The surface that this antibody Fv covers is a largely nonpolar loop, rich in proline and leucine, with arginines on either side and a stretch near the N-terminus alongside. It belongs to the target, a ferrous iron transporter FeoA-like domain-containing protein from Verrucomicrobiae. All the structures and binding outcomes here come from computer prediction, and none has been measured.

Target sequence: MSDHKSLGQLAVGESAILDEMALPEAASMRLQEMGLLPGASIRLVRRAPLGCPMEFEVAGSRLAIRVSDASNIFVQ

Starting heavy and light chains: VH: QVQLVQSGAEVKKPGASVKVSCKASGYISTNSYFHWVRQAPGQGLEWMGEINPNNGETNYNEKFNTRVTMTRDTSTSTVYMELSSLRSEDTAVYYCVLDTPVGGDPFVLYWGQGTTVTVSS VL: DIQLTQSPSFLSASVGDRVTITCSASTSVNEVEWYQQKPGKAPKLLIYTTSNLDSGVPSRFSGSGSGTEFTLTISSLQPEDFATYYCHQASGSPRTFGQGTKLEIK

Modelled complex:
Amino acid sequence: MSDHKSLGQLAVGESAILDEMALPEAASMRLQEMGLLPGASIRLVRRAPLGCPMEFEVAGSRLAIRVSDASNIFVQ
Amino acid sequence: QVQLVQSGAEVKKPGASVKVSCKASGYISTNSYFHWVRQAPGQGLEWMGEINPNNGETNYNEKFNTRVTMTRDTSTSTVYMELSSLRSEDTAVYYCVLDTPVGGDPFVLYWGQGTTVTVSS
Amino acid sequence: DIQLTQSPSFLSASVGDRVTITCSASTSVNEVEWYQQKPGKAPKLLIYTTSNLDSGVPSRFSGSGSGTEFTLTISSLQPEDFATYYCHQASGSPRTFGQGTKLEIK
Repeated sequence: MSDHKSLGQLAVGESAILDEMALPEAASMRLQEMGLLPGASIRLVRRAPLGCPMEFEVAGSRLAIRVSDASNIFVQ
Repeated sequence: QVQLVQSGAEVKKPGASVKVSCKASGYISTNSYFHWVRQAPGQGLEWMGEINPNNGETNYNEKFNTRVTMTRDTSTSTVYMELSSLRSEDTAVYYCVLDTPVGGDPFVLYWGQGTTVTVSS
Repeated sequence: DIQLTQSPSFLSASVGDRVTITCSASTSVNEVEWYQQKPGKAPKLLIYTTSNLDSGVPSRFSGSGSGTEFTLTISSLQPEDFATYYCHQASGSPRTFGQGTKLEIK
């Protein structure tokens, strides 16, 4: 596989399908409980003016993710 | 409404450290981030890093990674930025900036008044 | 680092003029923000996500662009618009600002 695109690289309004996470186990588990599972559709709704956090929509809910974490969450 | 009040101006010699505080009033949101941005005299703006005030997690601009430390005190709603091994080019106004959601609408950006740090031999 | 280069660096214009400031990125970015800064004051957000006005910002300000080229336009310059303007990006790490455009009113 070549380089993966991450959530950190999405444009506002863009949707993608979650592939995998490269985060510490506790952070990964917390995000998975909020609906960030492989195969889930996720859309970047907005971004704070200085870039952090990024606010996503997944499973009908809004979720804020810091940019450093989003950069380690990959999409198909 | 949130107000950010920063500590006062500092004069330092090269090689010293400086620690700037930024106290927030009226802040609640768990989705907020504090940022530090500096501006050298007559120059543009430079992003130094960010801290999540609720869990203390930080993300630093690589340029400063070995010299900057950002911390917070949840009991006083205060964040700190410490810059070590000061050089003359660190002379700048240092701003704390709060990025916080309001009612689920676009994030609202609050700026502190700035803290002047002068590094002179 | 993604370099943002603003053009012009310095601009002199009259009240009522249409003013355009350009921000060119060294590589493609998703969006930019525009800030206004008056002497002795902290920057103030004008435009987020390329084209959205922040709350309370007069409608004479507008933003546009994509990829590597972005613009801030003031449709009818007012005396209070004398300031320095900065573009900003958070698509790449670290977040960076343009060098600024100082706008003087004749």

Residues are numbered sequentially along each chain, without a standard antibody scheme. Antibody residues are always marked heavy or light, and unmarked residues belong to the target.

In the starting model, the target loop from A48 to P53 lies between the two antibody chains. Heavy H35, V97 and L109 surround L50, heavy F107 lies along R46 to P49, and heavy Y33 rests against C52, P53 and R66. At the edges, heavy E57 pairs with R66, light E31 pairs with R47, and light N30 hydrogen-bonds to the backbone of Q9 and L10. Each round is compared with the reference, the best design so far, which at first is this one.

The first round tries light A90L in CDR-L3, and predicted binding is about the same. The leucine keeps the alanine's backbone hydrogen bond to R47 and adds packing against R47, L50 and G51. Meanwhile the backbone of L50 loses its hydrogen bond with heavy D99 and gains one with light E33. The larger side chain seems to fit, but with no net benefit, so the alanine stays.

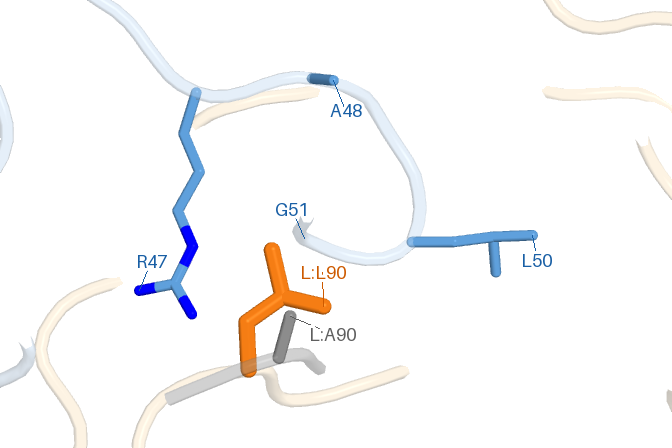
Light A90L beside target R47, A48, L50 and G51, with the old side chain gray, the new one orange and the target's residues blue. Throughout, dashed lines are the polar contacts of just the one model drawn; the text follows the consensus of the predictions, so the two can differ.

Heavy D105V, heavy L109R and light R95K together weaken predicted binding. In the reference, heavy D105 bonds to R46 through its backbone, heavy L109 packs against L50, and light R95 grazes the loop. The variant cannot be placed reliably on the target, so its contacts are unknown. Putting a charged arginine next to the nonpolar L50 is a plausible cost, although the mutations cannot be judged separately.

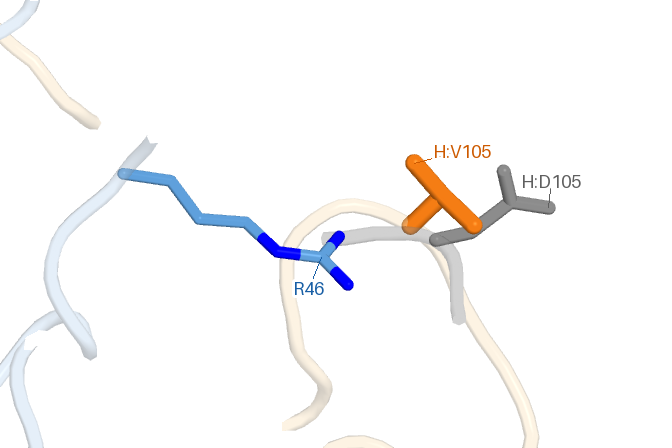
Heavy D105V near target R46, with the variant laid onto the earlier design's pose.

With heavy Y33R, heavy T58K and light E33N, predicted binding is again weaker. Heavy T58 has no consistent contact to lose, but light E33 sits against P49, and the ring of heavy Y33 covers C52, P53 and R66. An arginine in place of that ring would bring positive charge close to R66, which may be unfavorable. No dependable pose emerges to support the idea, and the starting design remains the reference.

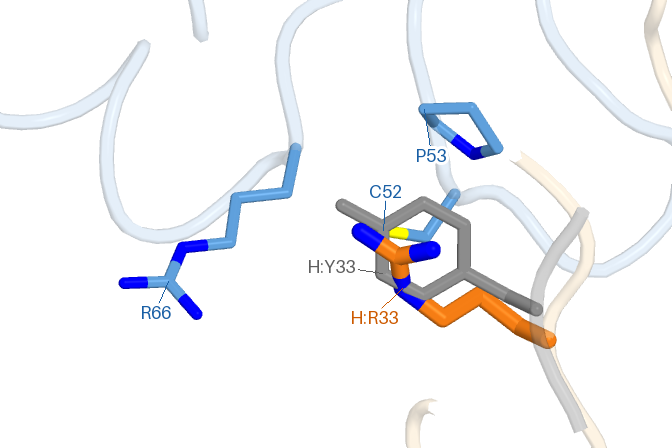
Heavy Y33R with target C52, P53 and R66.

The next round combines heavy N31G, heavy P106Y and light R95E, with little change in predicted binding. The original residues make modest contacts: heavy N31 packs on A64, heavy P106 brushes R46, and light R95 skims L50 to C52 and V67. The variant's pose is uncertain, so the tie is poor evidence that these positions accept anything. None of the mutations is kept.

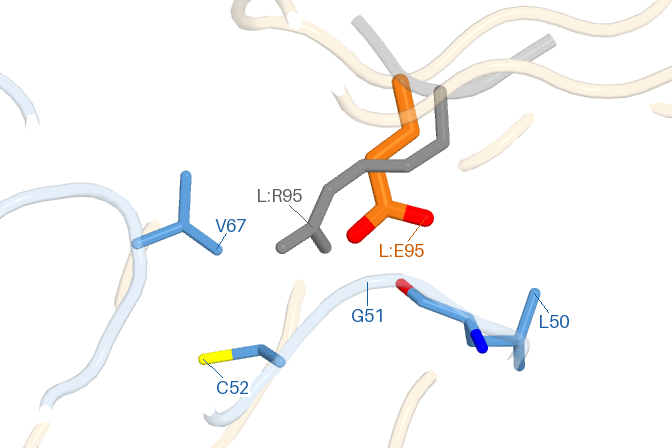
Light R95E near target L50, G51, C52 and V67.

Predicted binding weakens when heavy N31W, heavy H35W and heavy L109F go in together. All three enlarge a side chain that already touches the target, the first at A64 and the others at L50. Aromatic rings can suit a leucine, but they need room, and the pocket around L50 may be too tight for them. This is only an inference, since the model settles on no clear arrangement for the variant.

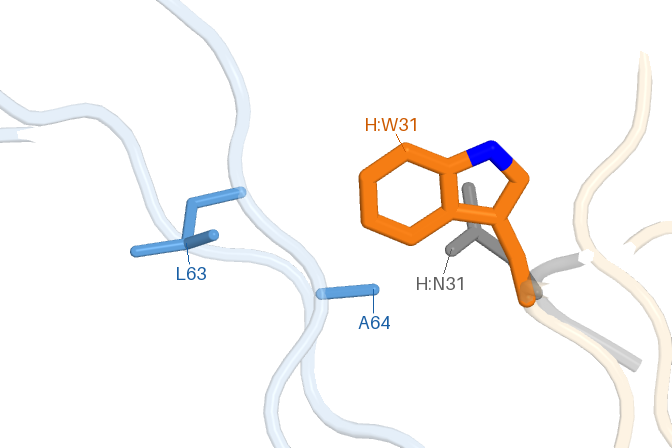
Heavy N31W near target L63 and A64, with the variant laid onto the earlier design's pose.

Heavy E57G, made alone in CDR-H2, gives weaker predicted binding. The glutamate both packs against R66 and forms a salt bridge with it, and glycine has no side chain with which to do either. Although the new pose is unreliable, the result suggests that R66 needs a partner on this side of the antibody.

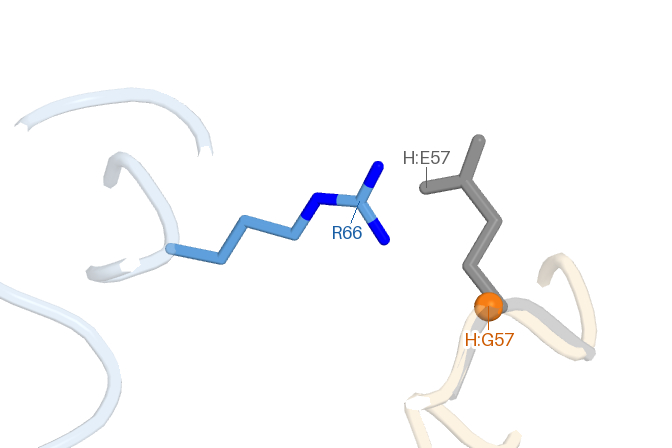
Heavy E57G beside target R66, with the variant laid onto the earlier design's pose.

After heavy G104Q in CDR-H3, predicted binding is much stronger. The glycine only grazes R46, and the glutamine only grazes R46 and R62, so direct contact explains little. The clearer change is next door, where the backbone of heavy G103 gains a hydrogen bond to R46. Glycine is unusually flexible, and replacing it may steady the loop in a shape that presents its backbone to the arginine. This design becomes the reference.

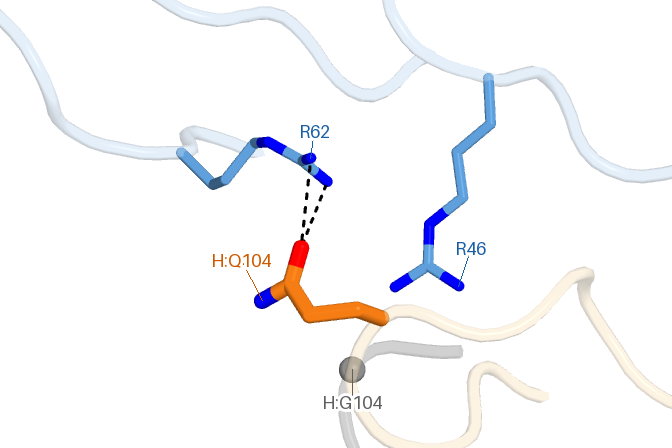
Heavy G104Q with target R46 and R62.

Heavy V102Q, heavy F107T and light E33M follow, and predicted binding is far weaker. Heavy F107 spans R46 to P49 and reaches P53 in the reference, whereas the threonine holds no steady contact. The light methionine packs on P49 as the glutamate does. Heavy Q102, replacing a valine that hardly touches R46, gains packing on P49 and a backbone-to-backbone hydrogen bond with R47.

CDR-H3 appears to shift as well. Heavy D99 and P101 pick up packing on the target loop, but heavy G103 and D105 lose their bonds to R46, and heavy N31 leaves A64. Loss of the broad phenyl ring is a likely cause, though it is not tested alone. The set is discarded.

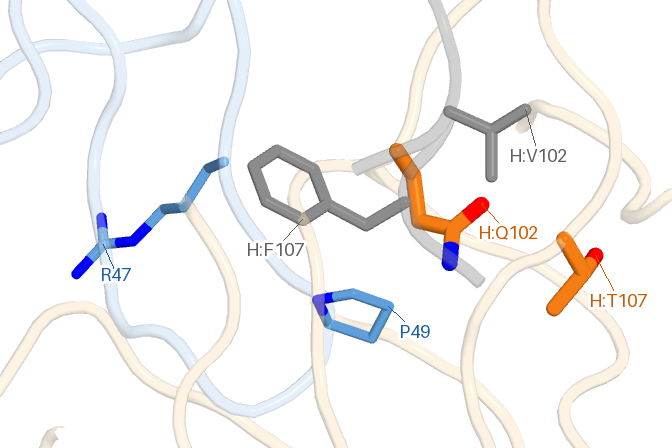
Heavy F107T and heavy V102Q near target R47 and P49, with the old binder laid onto the new pose.

Combining heavy N55D, heavy E57G and light E31N leaves predicted binding roughly level. The glycine again gives up the glutamate's hold on R66, but heavy position 55, previously without a steady contact, now supplies a salt bridge through its aspartate. Heavy Y33 also gains a hydrogen bond to R66. The arginine's new partners may compensate for the missing one. Light E31, which in this reference hydrogen-bonds to the backbone of V12, becomes an asparagine that scarcely reaches it. The reference is unchanged.

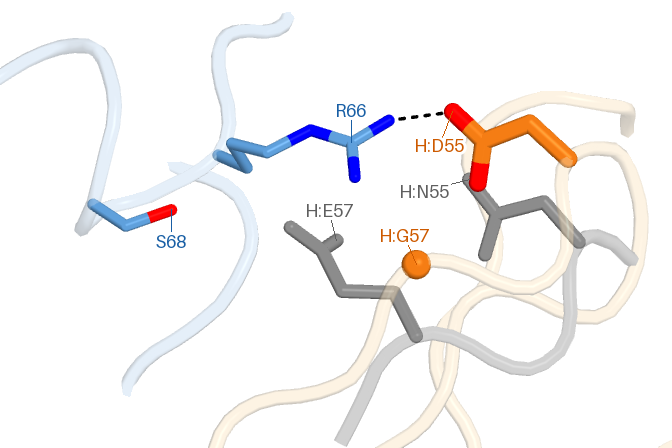
Heavy E57G and heavy N55D near target R66 and S68.

Heavy E57Y, heavy D105G and light H88Q yield stronger predicted binding. The tyrosine gives up the salt bridge but still packs against R66, and it adds a hydrogen bond to S68. An aromatic ring is a good surface for an arginine to lie on, and the hydroxyl extends its reach. Heavy G105 keeps the bond to R46, which uses the backbone. Light Q88 preserves the histidine's hydrogen bond to the backbone of P49 but loses its packing on L50, while light R95 now packs there. This round cannot divide the credit, and all three mutations enter the reference.

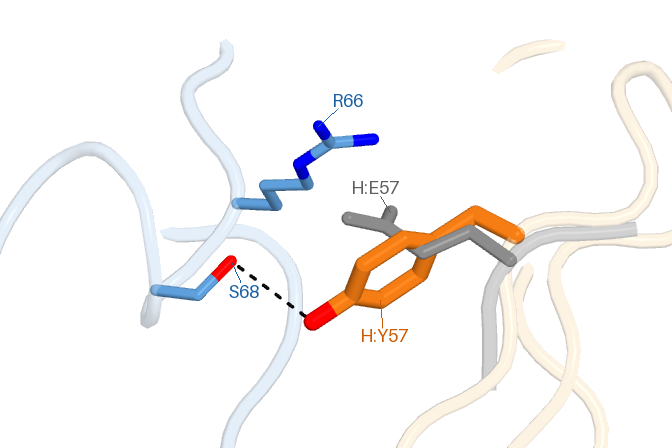
Heavy E57Y with target R66 and S68.

The single mutation heavy Y33L in CDR-H1 makes predicted binding much weaker. The tyrosine lies against C52 and P53, and with leucine the complex has no trustworthy pose. Leucine is hydrophobic too, so nonpolar character alone seems insufficient. Flat aromatic rings pack well on proline, and a shorter, branched side chain probably cannot cover the same surface. The tyrosine is retained.

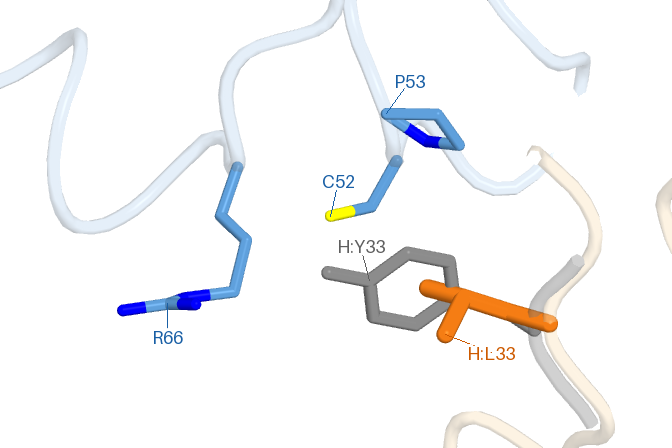
Heavy Y33L beside target C52, P53 and R66.

Tryptophans at three positions, heavy Y57W, heavy P101W and heavy Q104W, leave predicted binding far weaker. Heavy W57 still packs on R66 but lacks the bond to S68. Heavy W101 touches R46, P53, E55 and A64, where proline only brushes R46, and heavy W104 packs on R62, which glutamine merely grazes. The added contacts do not explain the result. Losing the proline's rigidity or crowding polar groups could contribute, but in any case more contact need not mean a better design.

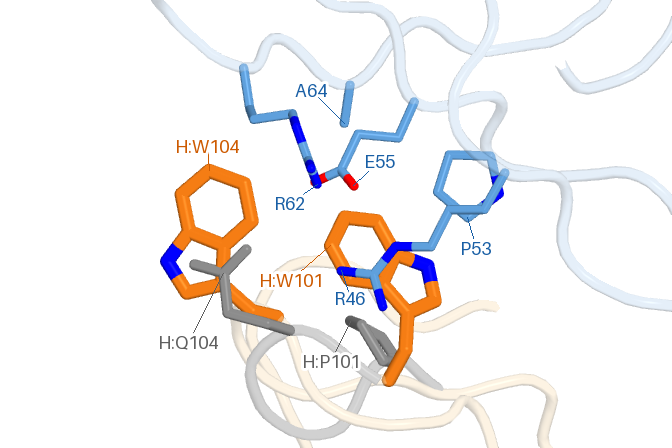
Heavy P101W and heavy Q104W among target R46, P53, E55, R62 and A64.

Light S91Y in CDR-L3 strengthens predicted binding. The serine makes only glancing contact with R47, while the tyrosine is long enough to pack against Q9, near the target's N-terminus. It probably helps by extending the interface at an edge where a ring has room. The mutation is carried forward into the reference.

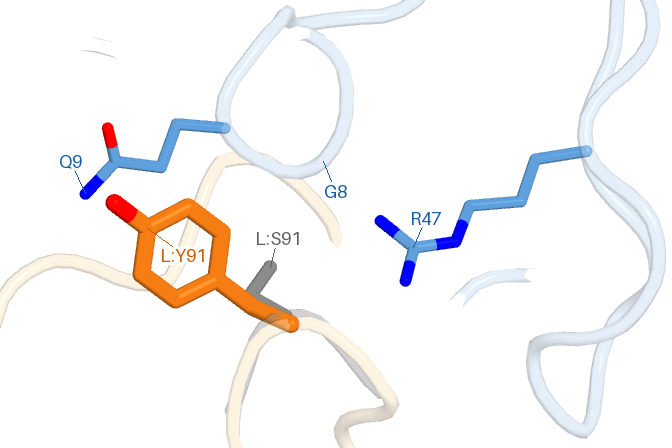
Light S91Y with target G8, Q9 and R47.

One position along, light G92S makes no appreciable difference to predicted binding. Neither glycine nor serine has a lasting contact with the target. Replacing a loop glycine is therefore no general recipe for improvement, and this one stays.

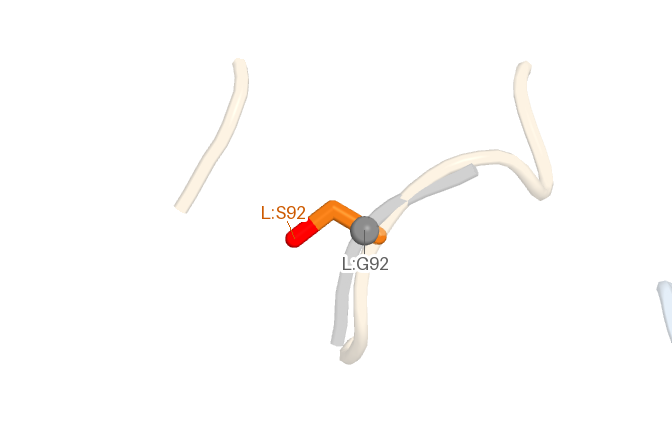
Light G92S, with no target residue close enough to be drawn.

Heavy Y57E restores the original glutamate, and predicted binding becomes weaker. The salt bridge to R66 returns, but the packing on R66 and the hydrogen bond to S68 go. This isolates one member of the earlier trio and shows that tyrosine is favored here in its own right, so it is kept. Exposed salt bridges compete with water, which may be why matching the arginine's charge is worth less than covering it and reaching S68.

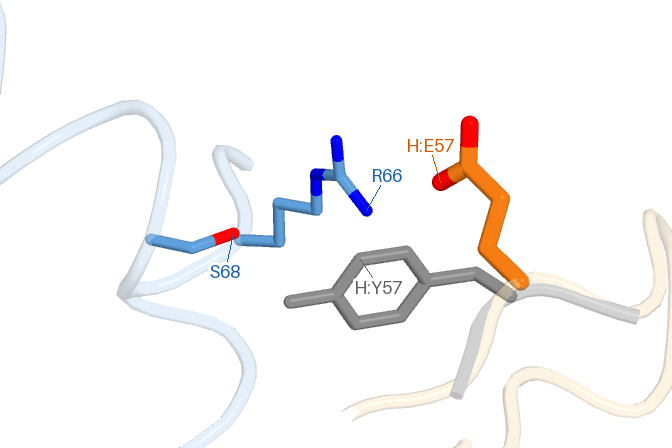
Heavy Y57E beside target R66 and S68.

Predicted binding holds about steady with heavy Q104D. In the current reference the glutamine hydrogen-bonds to R62, whereas the shorter aspartate only skims R46. The bond to R62 thus looks dispensable, and a negative charge near these arginines brings no evident gain. That fits the idea that this position acts mainly through loop shape. Glutamine remains in place.

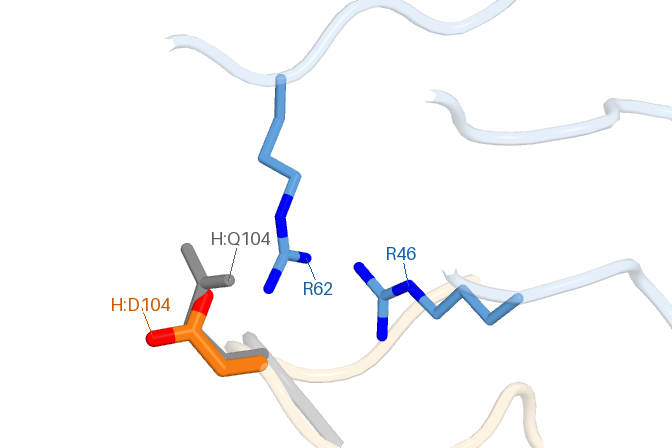
Heavy Q104D near target R46 and R62.

Heavy N31D likewise leaves predicted binding essentially unchanged. Asparagine and aspartate are nearly the same shape, and both pack against A64. An alanine side chain offers no charge or hydrogen bond to tell them apart, and the reference keeps its asparagine.

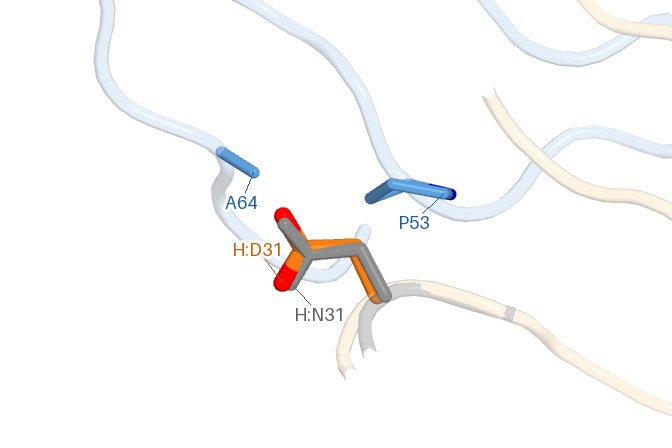
Heavy N31D with target P53 and A64.

Light E31N in CDR-L1, now made alone, results in weaker predicted binding. The glutamate packs on V12 and hydrogen-bonds to its backbone, while the asparagine, one carbon shorter and uncharged, keeps no steady contact. Reach, perhaps helped by charge, appears to matter. The same mutation was part of an earlier tie, where its companions or the different reference may have masked a cost. The glutamate is kept.

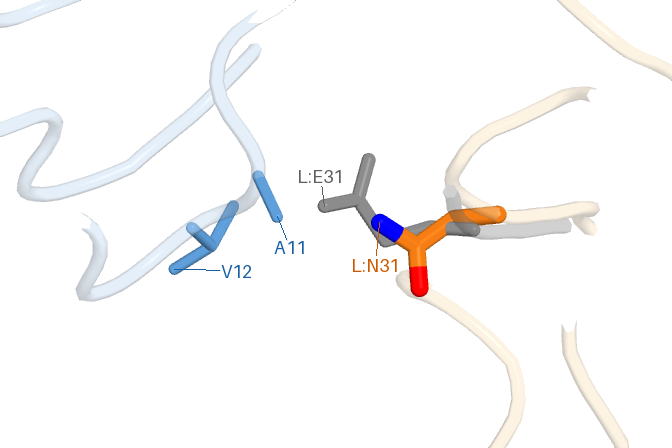
Light E31N near target A11 and V12.

The best design overall carries heavy E57Y, G104Q and D105G with light H88Q and S91Y. Its predicted binding is much stronger than that of the starting design, and its interface is modelled with confidence.

Final heavy and light chains: VH: QVQLVQSGAEVKKPGASVKVSCKASGYISTNSYFHWVRQAPGQGLEWMGEINPNNGYTNYNEKFNTRVTMTRDTSTSTVYMELSSLRSEDTAVYYCVLDTPVGQGPFVLYWGQGTTVTVSS VL: DIQLTQSPSFLSASVGDRVTITCSASTSVNEVEWYQQKPGKAPKLLIYTTSNLDSGVPSRFSGSGSGTEFTLTISSLQPEDFATYYCQQAYGSPRTFGQGTKLEIK

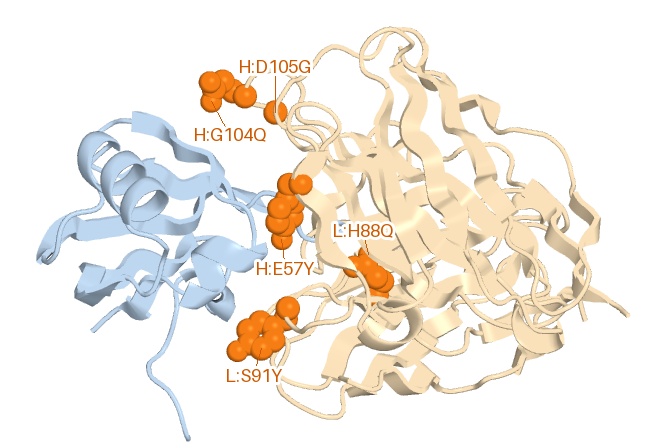
The whole final complex, with the target pale blue, the binder pale orange and the side chains that differ from the start shown as orange spheres.

For this target, the predictions favor a binder that encloses the loop from A48 to P53. Heavy Y33 supplies an aromatic face for C52 and P53, and heavy F107 appears to do the same for R46 to P49. Heavy H35, V97 and L109 fit around L50, while heavy D99 and light Q88 and R95 offer polar groups to the loop's backbone.

Around that center, they favor tyrosine at heavy 57 for R66 and S68, tyrosine at light 91 for Q9, and glutamate at light 31 to reach V12. R46 is met by the CDR-H3 backbone at heavy 103 and 105, with glutamine or aspartate serving about equally at heavy 104. The changes to avoid are replacing the central aromatic rings, leaving R66 without a partner and shortening light 31. On the less certain evidence of combined mutations, it also seems best to keep extra bulk or charge out of the L50 pocket and to avoid loading CDR-H3 with tryptophans.